User: The target is the archaeal imidazole glycerol phosphate synthase subunit HisH.

Target sequence: MKTILVLDSGVGNLASISASLRRAGATPKTVSSTIDEDGFDGLVIPGVGSYSAAFRKVDEERNRIKKLVEQGTPVLGICLGLQLMFRGSEEGKPGEEGLCFFKGFVRRLPSSRLPHIGWNIVEVVRESRLLEGLEKGFYAYFIHSYAPLEYVDQEASGFTSYSGHKFPAVFEKDNVFGTQFHPEKSWQPGLRILSNFVNLCRR

Starting nanobody, numbered sequentially along the chain: QLQLVESGGGLVQAGGSMRLSCAASRNIIGYEMGWHRQAPGKQRELVAKIFPDAPLYADSVKGRFTISRDNTKNTVYLQMNSLKVEDTAVYYCAAQDMRTGAEYWGQGTQVTVSS

A model of the two together, with the target as the first chain:
Amino acid sequence: MKTILVLDSGVGNLASISASLRRAGATPKTVSSTIDEDGFDGLVIPGVGSYSAAFRKVDEERNRIKKLVEQGTPVLGICLGLQLMFRGSEEGKPGEEGLCFFKGFVRRLPSSRLPHIGWNIVEVVRESRLLEGLEKGFYAYFIHSYAPLEYVDQEASGFTSYSGHKFPAVFEKDNVFGTQFHPEKSWQPGLRILSNFVNLCRR
Amino acid sequence: QLQLVESGGGLVQAGGSMRLSCAASRNIIGYEMGWHRQAPGKQRELVAKIFPDAPLYADSVKGRFTISRDNTKNTVYLQMNSLKVEDTAVYYCAAQDMRTGAEYWGQGTQVTVSS
């Protein structure tokens, strides 16, 4: 049985991700800090709540999260959690630097109709441990106005389109993973992704 | 237990149009609906799919075919325009329950495009 920490920023609802991790065969443990935790196999940085609250939590936990990644602990960022893995975001304040696990920068989607809400196609463009067993075009649930529009191709494994603009929705590098969509709201495709992440947490 | 019945197939001349329908035995909310086809001697291939309102098309049919769904009638459509002889195949309606992954298939309808 794998124990997966879910980082709680103090805002937003974590019931969906916790329930989905249980369905994927893990024991989720919601924590406000990783400092006093050991005996866990993976970490999820969820994507609900405000950008400022999520950034503050990640900033407080920055050194510990970076050490976990260096030690090989799998880390999954969901929506806002993915965005915090880049250098920064247009949604953030000047001087707010992300975790820099992925190269690039988060920018507002170039669309007159925001947020991007609902089911959309994700096209798999590269072999991916996170996306193993999914069809090349699968549906996932999106709710966001910002995305990593500056990125390195080799780190992006899945793409979507909105308002005529193509952008990456899935990132993967070593033991760091991220989705712009919400796998916990994406039914069977989402359960497959979370199951793949849980299986990667074999330590 | 979802049952799918295709209709609308037949003979059509190249350049022509045809509309296929797929009637489902129960509501299709929560299902990915799709059309596949199989030409003689070839493997079955995806033509188009849609969930709930976001379509995906095979490259060979983009711009010519349109998939749509009407959840109030439990029906999925495939509008086929600018038909080519190579579109000749048995066309199958398919559904996948997005919650469970369960798949359902119709028995197919023949589309024959004559030159």

Advisor: All structures and binding changes here come from computational prediction, not from laboratory measurement.

User: What does K49R do in the binder's CDR2?

Advisor: It scores far below the starting design, which remains the incumbent. Binder K49 forms a salt bridge with target E135, hydrogen bonds to the backbone of target G137, and meets target Y139 through packing and a backbone hydrogen bond. With arginine, the nanobody cannot be placed reliably. The charge is conserved, so the bulkier guanidinium group may not fit where lysine's amine does.

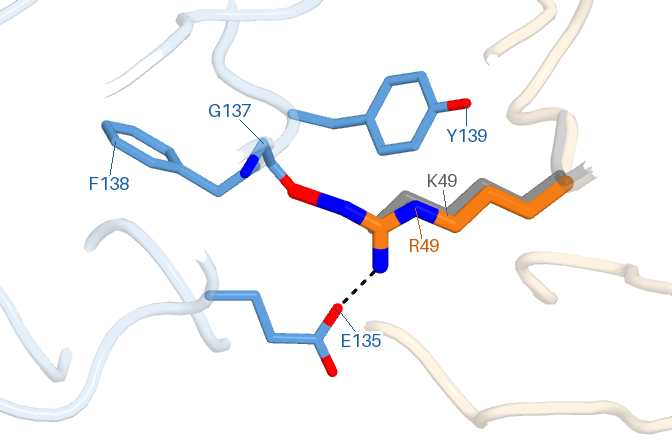
K49R is shown with target E135, G137 and Y139, with the old side chain gray, the new one orange and the target residues blue. Here and below, any dashes link polar atoms that lie close in one sampled model; a bond that most other predictions lack is treated as absent in the text.

User: How does R99P in CDR3 fare?

Advisor: Computed binding goes down, and R99 stays. Both arginine and proline rest against target W187, so the contacts don't explain the drop. Proline may restrict the loop's backbone unfavorably.

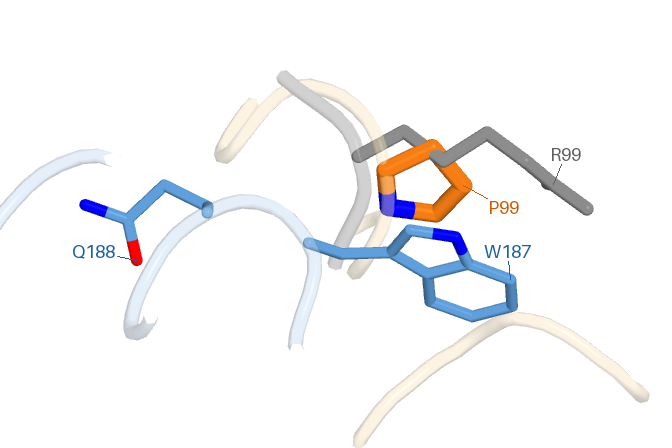
R99P appears beside target W187 and Q188.

User: What about I50M and F51V together in CDR2?

Advisor: This candidate ranks far worse, and neither edit is kept. Binder I50 only grazes target Y139, whereas binder F51 lies against target W119, Y139 and W187 and makes a backbone hydrogen bond to Y139. No dependable complex emerges for the variant. Removing a ring from that aromatic patch is a plausible cause, but the two edits aren't separated here.

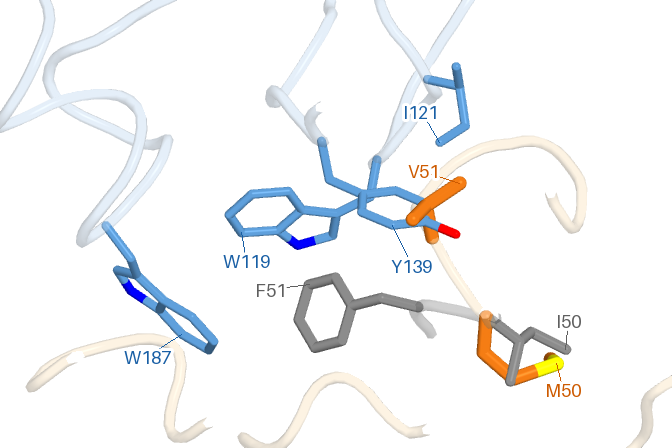
I50M and F51V are overlaid on the incumbent's pose, near target W119, I121, Y139 and W187.

User: And E32V in CDR1 with L56F in CDR2?

Advisor: The pair scores above the starting design, making this candidate the incumbent. Binder E32 holds a negative charge near target E135; valine removes that likely repulsion and still packs against target Y139. Binder L56 contacts only target I121, while the larger phenylalanine also reaches E123, K136 and G137.

Elsewhere, binder M98 gains contact with target W119, binder F51 loses target W187, and binder E103 comes near the similarly charged target E135. Charge relief and broader packing could both help, so neither edit gets the credit alone.

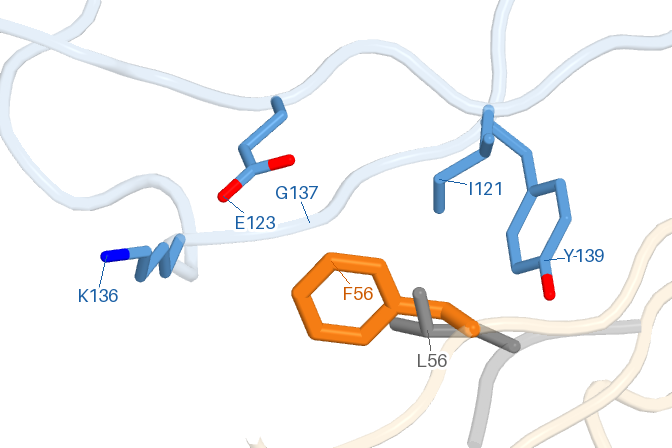
L56F is drawn among target I121, E123, K136, G137 and Y139.

User: What happens with I50E in CDR2?

Advisor: Predicted binding is much weaker, so I50 is retained. The isoleucine has only marginal contact with target Y139, yet the glutamate variant has no trustworthy placement. So light a contact doesn't account for the result. Isoleucine may support CDR2 from within the nanobody, where a charge would be costly.

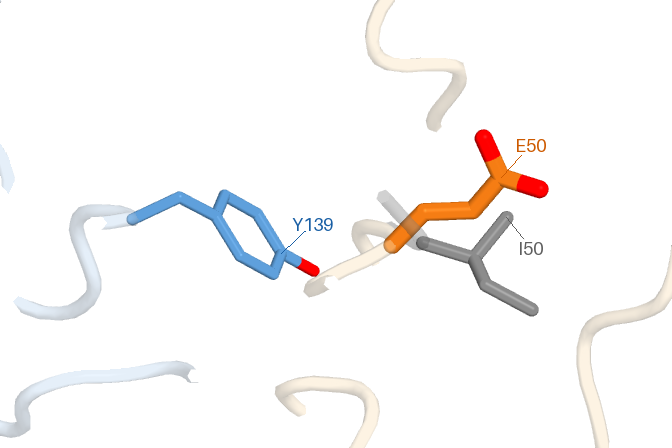
I50E is superimposed on the incumbent's pose beside target Y139.

User: How does R99E in CDR3 compare?

Advisor: It ranks about level with the incumbent and isn't carried forward. Arginine packs against target W187, while glutamate just brushes target W187 and Q188. Since reversing the charge and loosening the contact change so little, this side chain probably contributes little to predicted binding.

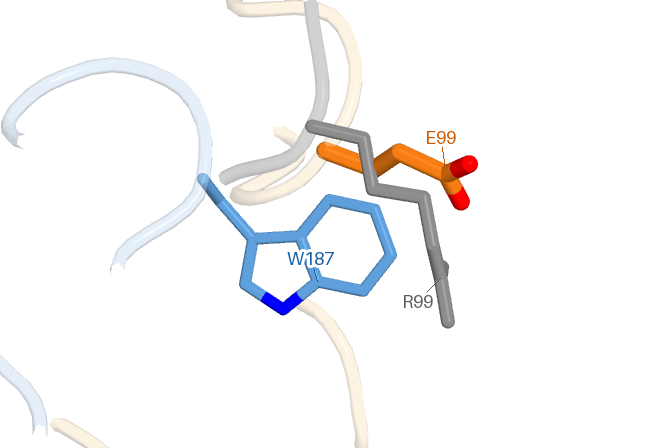
R99E is shown next to target W187.

User: What does M98F do in the same loop?

Advisor: The calculation disfavors it, and the incumbent stands. Binder M98 nestles against target W119, W187 and P189, and its backbone hydrogen bonds to the backbone of target Q188. Phenylalanine keeps that packing and adds target Y139, but loses the hydrogen bond. Binder K49 also loses its backbone hydrogen bond to target Y139.

The rigid ring may shift the nanobody enough to break those bonds. A new salt bridge from binder K62 to target E123, and the separation of binder E103 from target E135, apparently don't compensate.

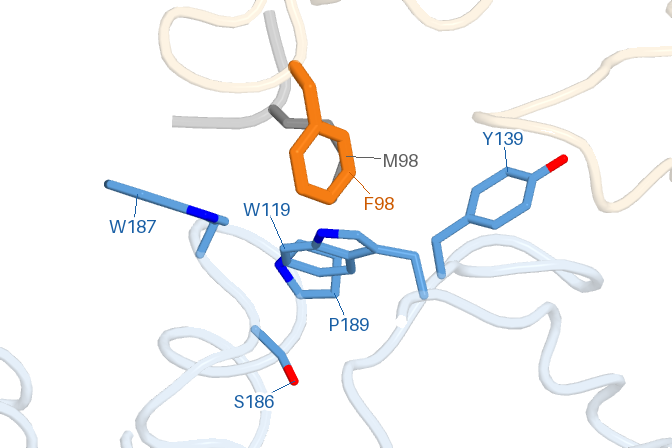
M98F appears with target W119, Y139, W187 and P189.

User: And M98L?

Advisor: Computed binding goes up, and L98 joins the incumbent. Leucine keeps methionine's packing against target W119, W187 and P189, along with the backbone hydrogen bond to target Q188. With the same partners, the contacts leave the gain unexplained. Leucine has fewer rotatable bonds and may fill this hydrophobic site while giving up less freedom.

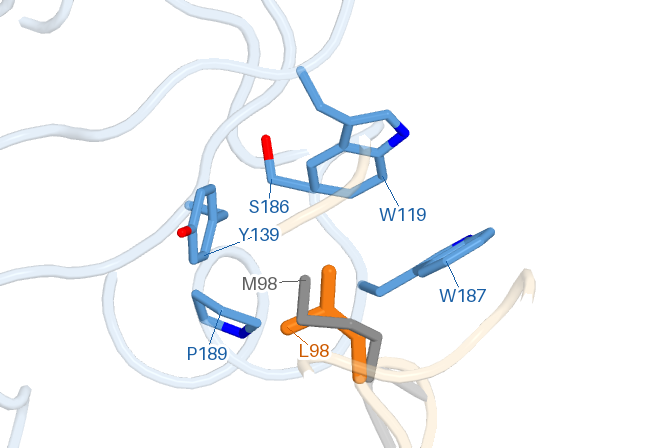
M98L is drawn among target W119, Y139, W187 and P189.

User: Where does F51R in CDR2 rank?

Advisor: Far below the incumbent, so F51 stays. Its ring packs against target W119 and Y139, and its backbone hydrogen bonds to Y139. With arginine, the prediction settles on no convincing arrangement. A flexible, charged side chain is probably a poor substitute for a nonpolar ring on this surface.

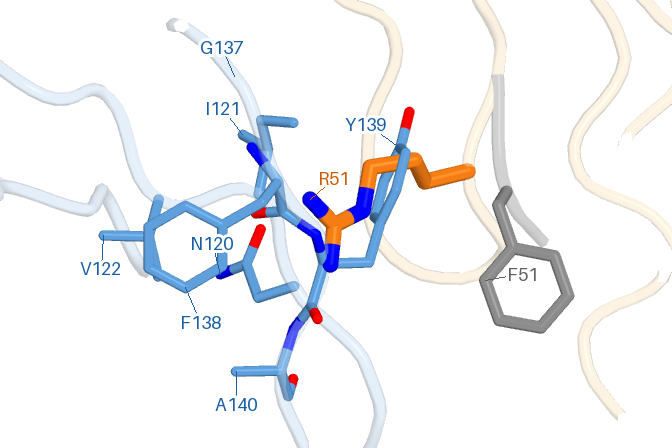
F51R is laid onto the incumbent's pose, near target N120, I121, F138 and Y139.

User: What is the effect of L98P in CDR3?

Advisor: Predicted binding is weaker, and leucine is kept. Proline preserves the backbone hydrogen bond to target Q188 and the contact with target W187, but no longer reaches target W119 or P189. This suggests that the position needs a side chain long enough to span the patch, as well as the hydrogen bond.

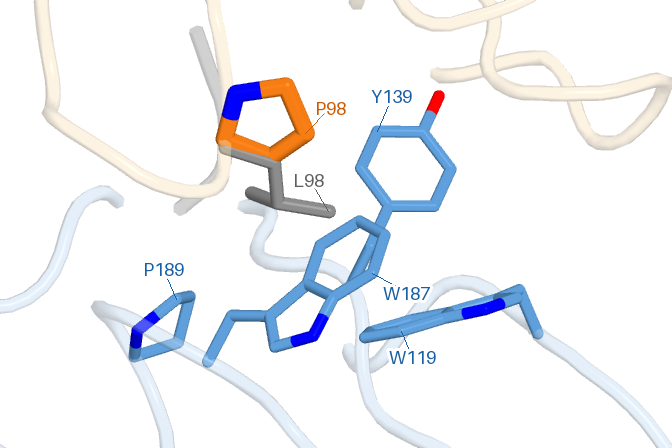
L98P is shown with target W119, Y139, W187 and P189.

User: How about F51S in CDR2?

Advisor: The calculation strongly disfavors it, leaving the incumbent unchanged. The variant's position on the target is too uncertain to read contacts from. Small, polar serine presumably cannot replace the ring's packing against target W119 and Y139. With arginine also ranking far worse, the likely requirement is a broad hydrophobic surface.

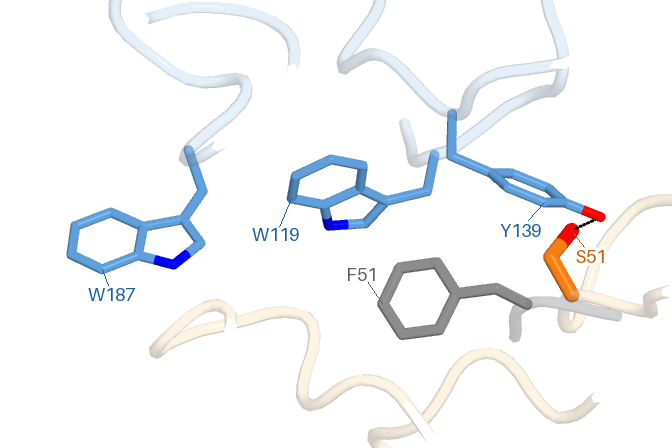
F51S appears beside target W119, Y139 and W187.

User: What does G101N do in CDR3?

Advisor: This candidate ranks better and becomes the incumbent. Glycine, with no side chain, hardly meets target Q188, whereas asparagine packs against it. Binder R99 also gains a backbone hydrogen bond to target Q188. A small amide is a reasonable neighbor for glutamine, and it may settle the loop so that this bond can form.

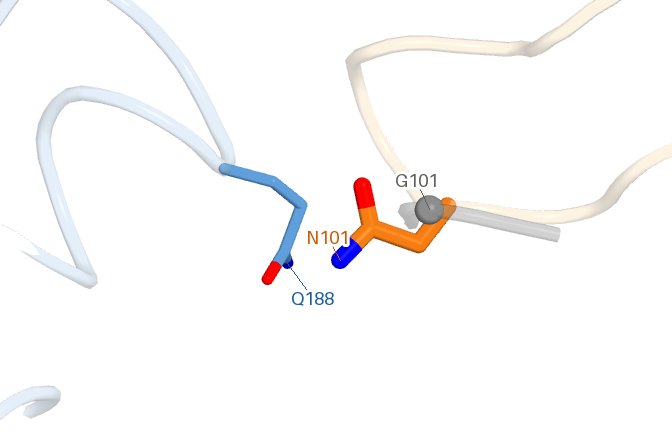
G101N is drawn next to target Q188.

User: And P52H in CDR2?

Advisor: Computed binding is essentially unchanged, so P52 remains. Either residue sits against target W119, and in the variant binder A54 picks up packing with target N120 and Y139. The position seems to tolerate a different ring, and extra contacts need not improve a ranking.

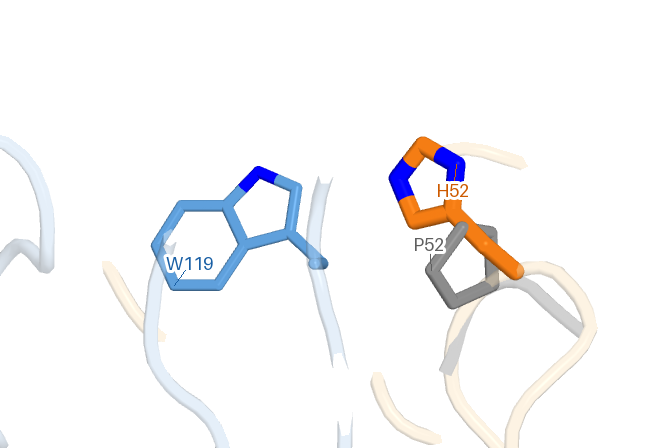
P52H is shown alongside target W119.

User: How does F56V in CDR2 fare?

Advisor: It scores far below the incumbent, which keeps F56. Phenylalanine covers target I121, E123, K136 and G137, but valine reaches only I121. Binder F51 regains target W187, evidently without making up the difference. The ring's reach appears important, though a comparison with valine doesn't establish how much L56F contributes to the earlier paired edit.

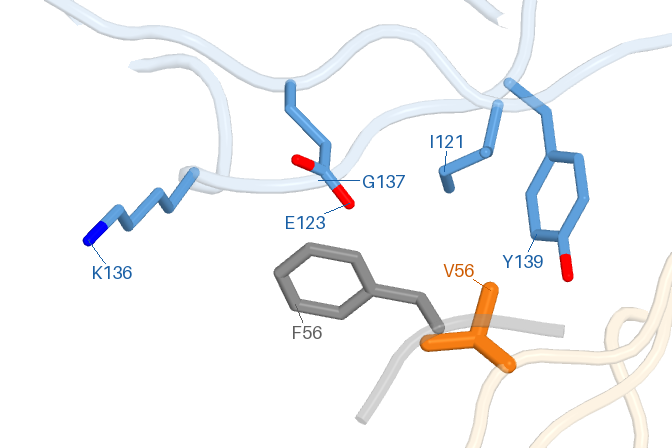
F56V appears among target I121, E123, K136, G137 and Y139.

User: What about K49Y, also in CDR2?

Advisor: Computed binding goes down sharply, and K49 is retained. Lysine supplies the salt bridge to target E135, the hydrogen bond to the backbone of target G137 and packing against target Y139. The tyrosine variant yields no reliable binding geometry. Lost charge may matter, but arginine also ranks far worse, so the site probably depends on lysine's slim shape and terminal amine together.

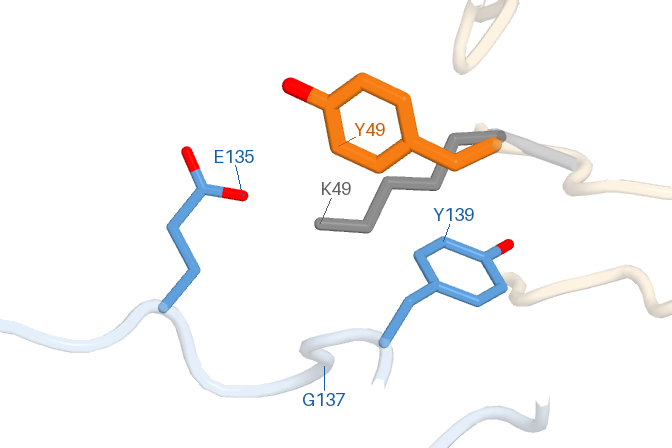
K49Y is overlaid on the incumbent's pose with target E135, G137 and Y139.

User: What happens with P55V in CDR2 plus R99S in CDR3?

Advisor: The candidate ranks worse, and both edits are dropped. At binder position 55, proline and valine alike only skim target I121 and Y139. Serine keeps arginine's contact with target W187 and its backbone hydrogen bond to target Q188, while binder A54 gains contact with target N120. These contacts don't explain the decline. Losing proline might loosen CDR2, but either edit could be responsible.

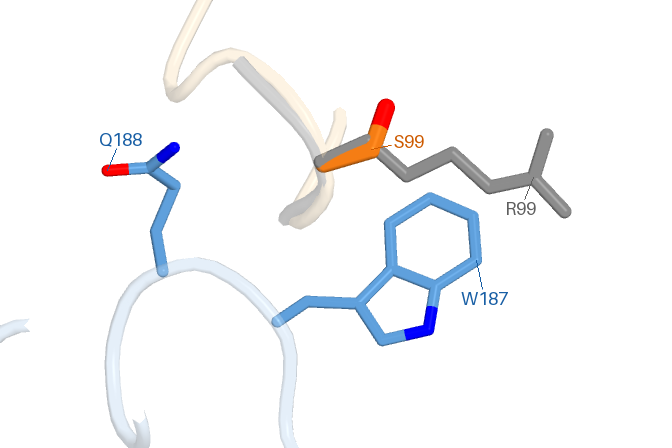
R99S is drawn beside target W187 and Q188.

User: Which design ranks best overall?

Advisor: The incumbent carrying E32V, L56F, M98L and G101N. Its predicted binding is far stronger than the starting design's, and its interface is modelled with confidence.

Its sequence: QLQLVESGGGLVQAGGSMRLSCAASRNIIGYVMGWHRQAPGKQRELVAKIFPDAPFYADSVKGRFTISRDNTKNTVYLQMNSLKVEDTAVYYCAAQDLRTNAEYWGQGTQVTVSS

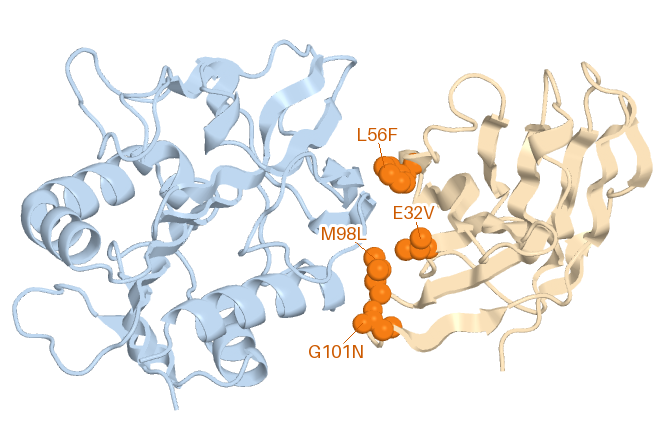
The whole complex shows the target in pale blue and the binder in pale orange, with side chains that differ from the start as orange spheres.

User: What does this target want from a binder?

Advisor: The predictions favor a CDR2 fitted to the target's strands. That means lysine at binder position 49 for target E135 and G137, phenylalanine at 51 for target W119 and Y139, and another phenylalanine at 56, spanning target I121, E123, K136 and G137. Isoleucine is favored over glutamate at binder position 50, possibly as internal support. Neutral valine at binder position 32 avoids a like charge near target E135, although its benefit is seen only together with L56F.

In CDR3, they favor leucine at binder position 98, packed against target W119, W187 and P189 with its backbone bonded to target Q188, and asparagine at binder position 101 beside that same glutamine. Binder positions 52 and 99 look more permissive, accepting histidine and glutamate respectively.

The calculation disfavors arginine or tyrosine at binder position 49, arginine or serine at 51, a short side chain at 56, phenylalanine at 98, and proline at 98 or 99. Overall, it favors hydrophobic side chains sized to cover the target's surface while leaving the neighboring hydrogen bonds intact.